Researcher: The target is carbonic anhydrase, the enzyme that interconverts carbon dioxide and bicarbonate. Its sequence is: MEKKQLQHQNETFLKEMREQDPHFFEKLKEGQQPEMFVLACSDSRVSPSVITNMPLGKMFIHRNIANQVNVADESFTASLYYALKHLKVADILILGHTSCGGVRAAAEGNTEDALAPWLASVRESLGGAACEGLGEAASIKNVKTQMERLEKHPVYQQYGQGVSIVGAVFHVESGEIEWMN

The starting design is a 68-residue minibinder: NTVHERISEENDRLADTMARQFPEVAQAAKDKGMSDEEEHRLFVKVYREAFADYRSRVAEIYEEAAQQ

What site does it cover?

Modeller: A mostly helical surface. Binder helix 1 lies against the target's A120, P154 and loop residues V71 and A72. Helix 2 also meets that loop, along with target E74, T77, Y81, K85, V155 and Y159. All structures and outcomes here are computational estimates, with no measurement behind them.

Researcher: I'll call the best design so far the parent. The first candidate carries H4Y and S8Y in helix 1, where H4 rests on target A120 and S8 grazes E124. How does it compare?

Modeller: The prediction is essentially unchanged, so the parent stays. Y4 hydrogen-bonds to the target's N110 backbone and lies against N110, T111, A116, L119, A120 and R123, while Y8 meets E124. A broader footprint does not necessarily make a better design.

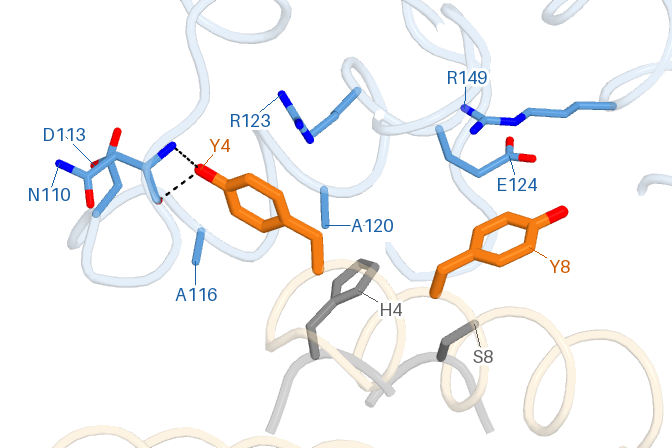
H4Y and S8Y near target N110, A116, A120, R123 and E124, with old side chains gray, new ones orange and target residues blue. Dashes in these pictures mark polar contacts in a single prediction; some don't hold up in repeat predictions, and the text doesn't count them.

Researcher: What about K30E, a charge reversal at a helix 1 position with no lasting target contact?

Modeller: It is neutral in the calculation and is not kept. E30 finds no regular partner either, so the charge probably sits too far away to matter.

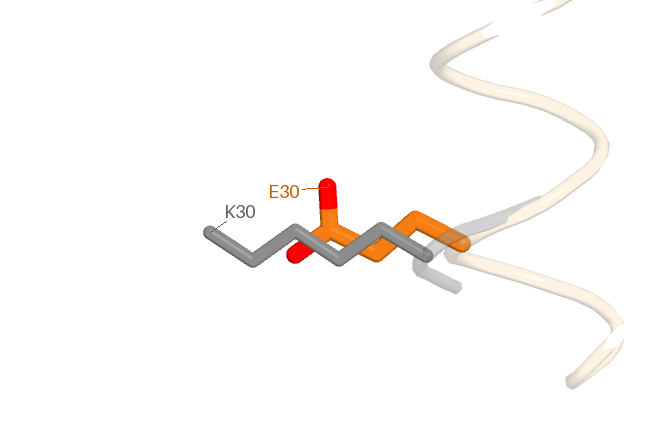
K30E, with no target residue near enough to be drawn.

Researcher: Next come M18V and F22Y in helix 1. Both original residues touch target P154, and M18 also reaches V71.

Modeller: That is a predicted loss, and the candidate has no reliable placement on the target. Valine may be too short to replace methionine, or the tyrosine hydroxyl may suit this nonpolar patch poorly, but the pair cannot separate those explanations.

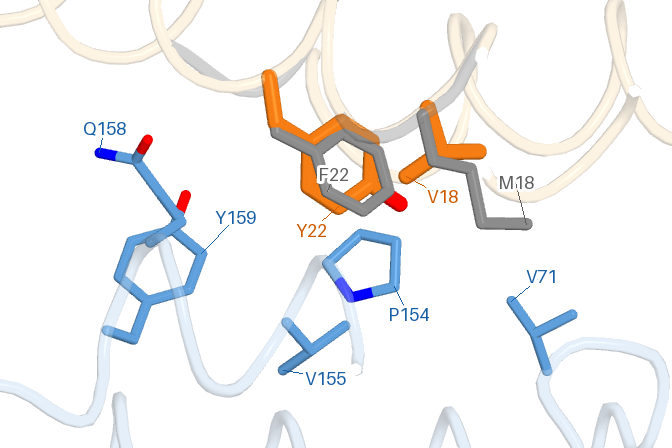
M18V and F22Y overlaid on the parent's pose, with target V71, P154, V155, Q158 and Y159.

Researcher: Suppose F22L, at that same contact with P154, comes with E39Y. In helix 2, E39 forms a salt bridge with target K85 and a hydrogen bond to Y159.

Modeller: The calculation disfavors the pair, again leaving the binding arrangement uncertain. Tyrosine cannot preserve the salt bridge and needs more room, though this candidate alone does not tell us which replacement is responsible.

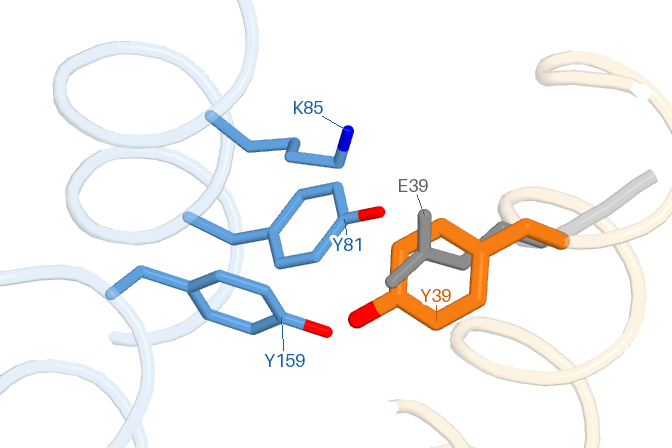
E39Y overlaid on the parent's pose, beside target Y81, K85 and Y159.

Researcher: And F22L alone, exchanging the ring on target P154 for a leucine?

Modeller: A large predicted gain makes this the new parent. L22 contacts target P154, V155 and Q158, although binder M18 gives up its contact with V71. The smaller, branched side chain probably nestles into this patch better than a flat ring. This also points to E39Y as the liability in the previous pair.

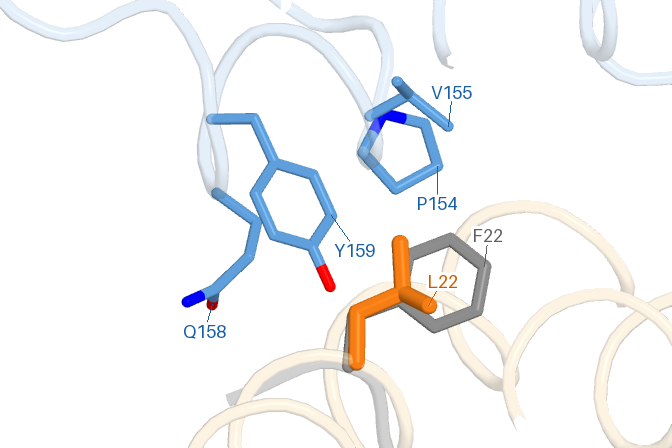
F22L among target P154, V155, Q158 and Y159.

Researcher: From there, take L22K with Y47S. L22 occupies the patch you just described. Y47, in helix 2, lies against target E74 and T77 and, in this parent, hydrogen-bonds to the V71 backbone.

Modeller: Together they are strongly disfavored, and no dependable complex emerges. Lysine brings charge to a largely nonpolar patch, while serine has neither the reach nor the surface of tyrosine. Either could explain it.

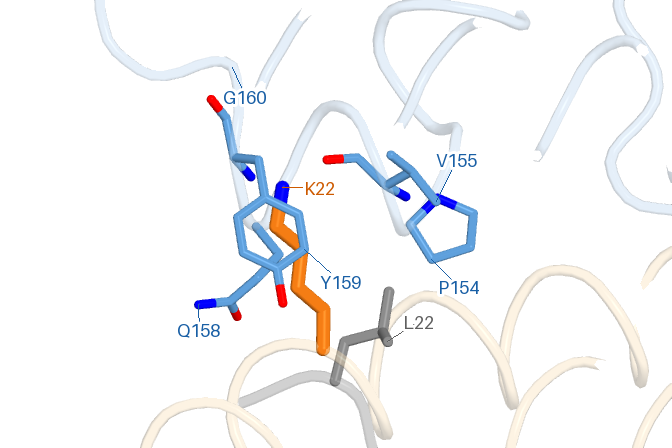
L22K overlaid on the parent's pose, near target P154, V155, Q158 and Y159.

Researcher: What does the opposite charge do, with just L22D at the contact with target P154, V155 and Q158?

Modeller: It gives a large predicted loss, with no trustworthy pose to inspect. Here position 22 alone is responsible. Burying aspartate likely strips water from its charge without compensation, while also sacrificing leucine's packing.

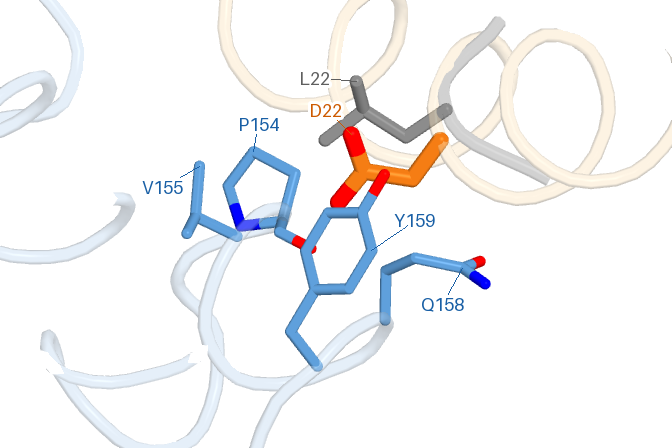
L22D overlaid on the parent's pose, with target P154, V155, Q158 and Y159.

Researcher: How about E39H, replacing the glutamate that pairs with target K85 and bonds to Y159?

Modeller: The calculation has little preference, so E39 remains. H39 keeps the hydrogen bond to Y159 and lies against both K85 and Y159. The salt bridge therefore seems dispensable, and tyrosine's trouble here was more likely size or geometry than missing charge.

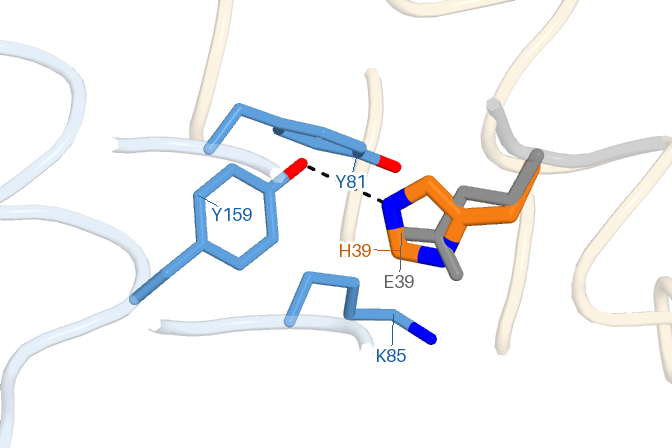
E39H beside target Y81, K85 and Y159.

Researcher: Another candidate combines A15L in helix 1 with H40N in helix 2. A15 touches target V71, and H40 leans on Y81.

Modeller: This one is disfavored. L15 still meets V71, while N40 contacts and hydrogen-bonds to target H86. Binder R55 gains a salt bridge with E74, Y47 switches its backbone partner from V71 to E74, and E39 loses its bond to Y159. Such scattered changes suggest the binder shifts, perhaps to accommodate leucine, but neither replacement is isolated.

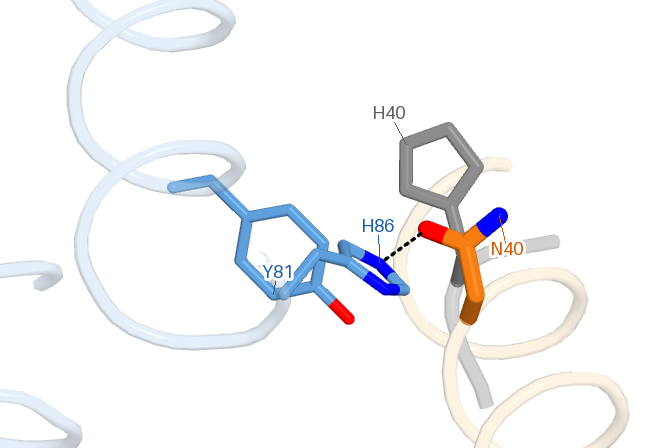
H40N with target Y81 and H86.

Researcher: And S8N with A15M? In the parent, S8 only brushes target E124, and A15 sits against V71.

Modeller: The result is a predicted loss, even though N8 hydrogen-bonds to E124 and M15 reaches both V71 and P154. Those contacts don't explain it. Both candidates that enlarge position 15 fare worse, which suggests limited room there without proving it.

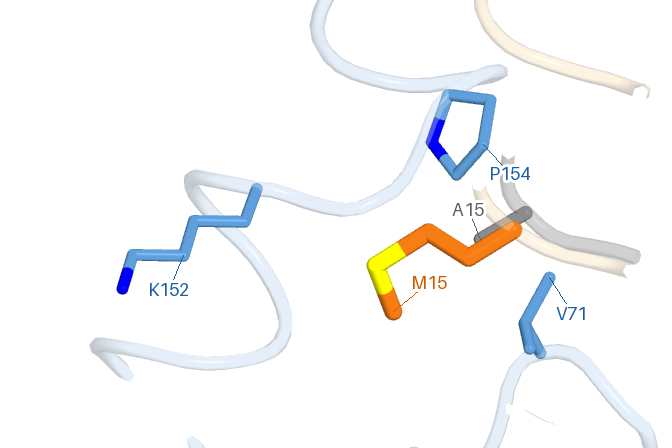
A15M near target V71, K152 and P154.

Researcher: Next door, binder L14 covers the target's V71 and A72. What happens with L14Y?

Modeller: The calculation strongly disfavors it and cannot place the binder with confidence. Leucine seems well matched to these small nonpolar loop residues, whereas a long, rigid ring with a polar tip may crowd them.

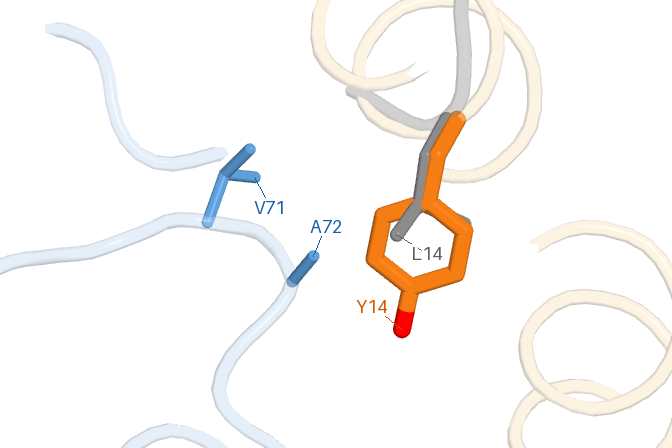
L14Y beside target V71 and A72.

Researcher: Now H4E with D36L. In this parent, H4 touches target A120 and E124, and D36 in helix 2 makes a salt bridge with K85.

Modeller: The pair is favored and becomes the parent. E4 only skims target A120 and R123, while L36 rests against K85. Lysine has a hydrocarbon stem beneath its charge, which leucine may cover, and exposed salt bridges often contribute little. That is plausible, but the gain cannot be assigned to either replacement.

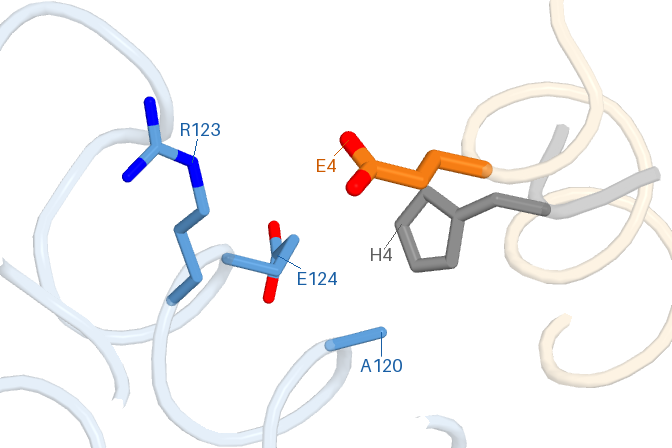
H4E near target A120, R123 and E124.

Researcher: What of A15S and H40T, changing the alanine on target V71 and the histidine on Y81?

Modeller: They bring a predicted gain, and both are carried forward. S15 lightly touches target V71, K152 and P154. T40 fits against Y81 and H86 and hydrogen-bonds to both. Binder A26 now meets Q158 and L36 reaches H86, while binder R48 loses a salt bridge with E74. Threonine's hydroxyl and methyl may suit those polar rings, and serine keeps position 15 small, though their separate contributions are unknown.

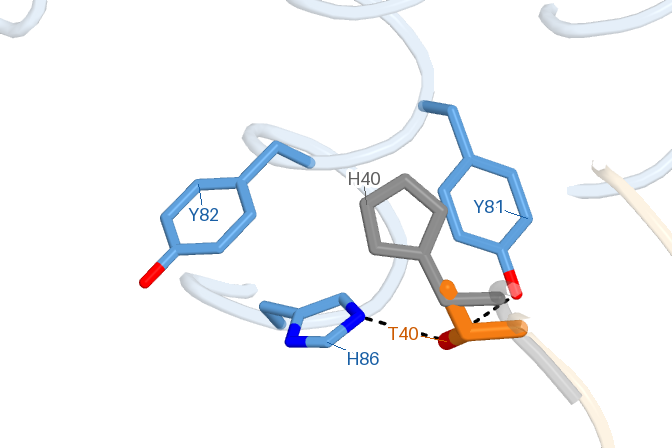
H40T with target Y81, Y82 and H86.

Researcher: Consider Y47K alone. The tyrosine still lies along target E74 and T77 and bonds to the V71 backbone.

Modeller: The predicted loss is large, and the binder's position becomes uncertain. Lysine could in principle pair with E74, but that apparently cannot substitute for a broad ring holding a hydroxyl near the backbone. The earlier candidate containing Y47S is consistent with this reading.

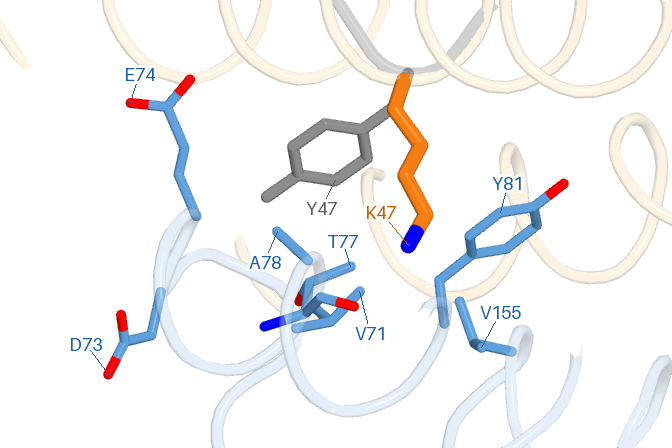
Y47K overlaid on the parent's pose, with target V71, D73, E74, T77 and Y81.

Researcher: And A26D, at the helix 1 alanine that touches target Q158?

Modeller: It comes out about level in the calculation and is not adopted. D26 makes only glancing contact with target Q158 and Y159. The hydrogen bonds from binder E39 to Y159 and from T40 to Y81 disappear, suggesting that neither is essential.

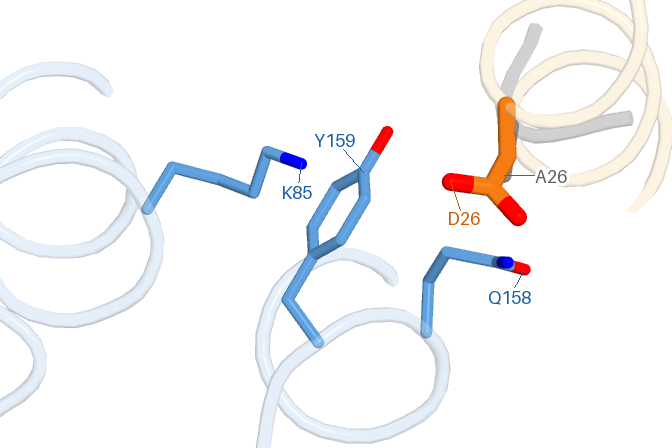
A26D near target K85, Q158 and Y159.

Researcher: Which design is best overall?

Modeller: The one carrying H4E, A15S, F22L, D36L and H40T. It shows a large predicted gain over the start and has a confidently modelled interface. Its sequence is: NTVEERISEENDRLSDTMARQLPEVAQAAKDKGMSLEEETRLFVKVYREAFADYRSRVAEIYEEAAQQ

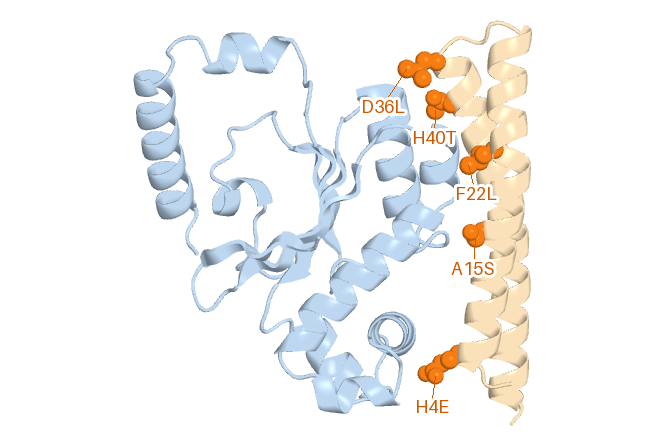
The whole final complex, with the target pale blue, the binder pale orange and side chains that differ from the start as orange spheres.

Researcher: So what does this target want from a binder?

Modeller: The predictions favor well-fitted packing over extra contacts. The clearest cases are binder L22 on target P154, V155 and Q158, L14 on V71 and A72, and Y47 across E74 and T77 with a hydrogen bond to the V71 backbone. They disfavor aspartate and possibly lysine at 22, tyrosine at 14 or 39, and lysine at 47.

With less certainty, since the replacements come in pairs, they favor a small residue at binder position 15, methionine at 18, leucine at 36 beside target K85, and threonine at 40 against Y81 and H86. Position 39 accepts glutamate or histidine, while 4, 8, 26 and 30 appear more tolerant. Binder F43 on target Y81 and V155, F51 on A72 and E74, and Y54 on A72 complete the modelled interface with aromatic packing, though no candidate tests them.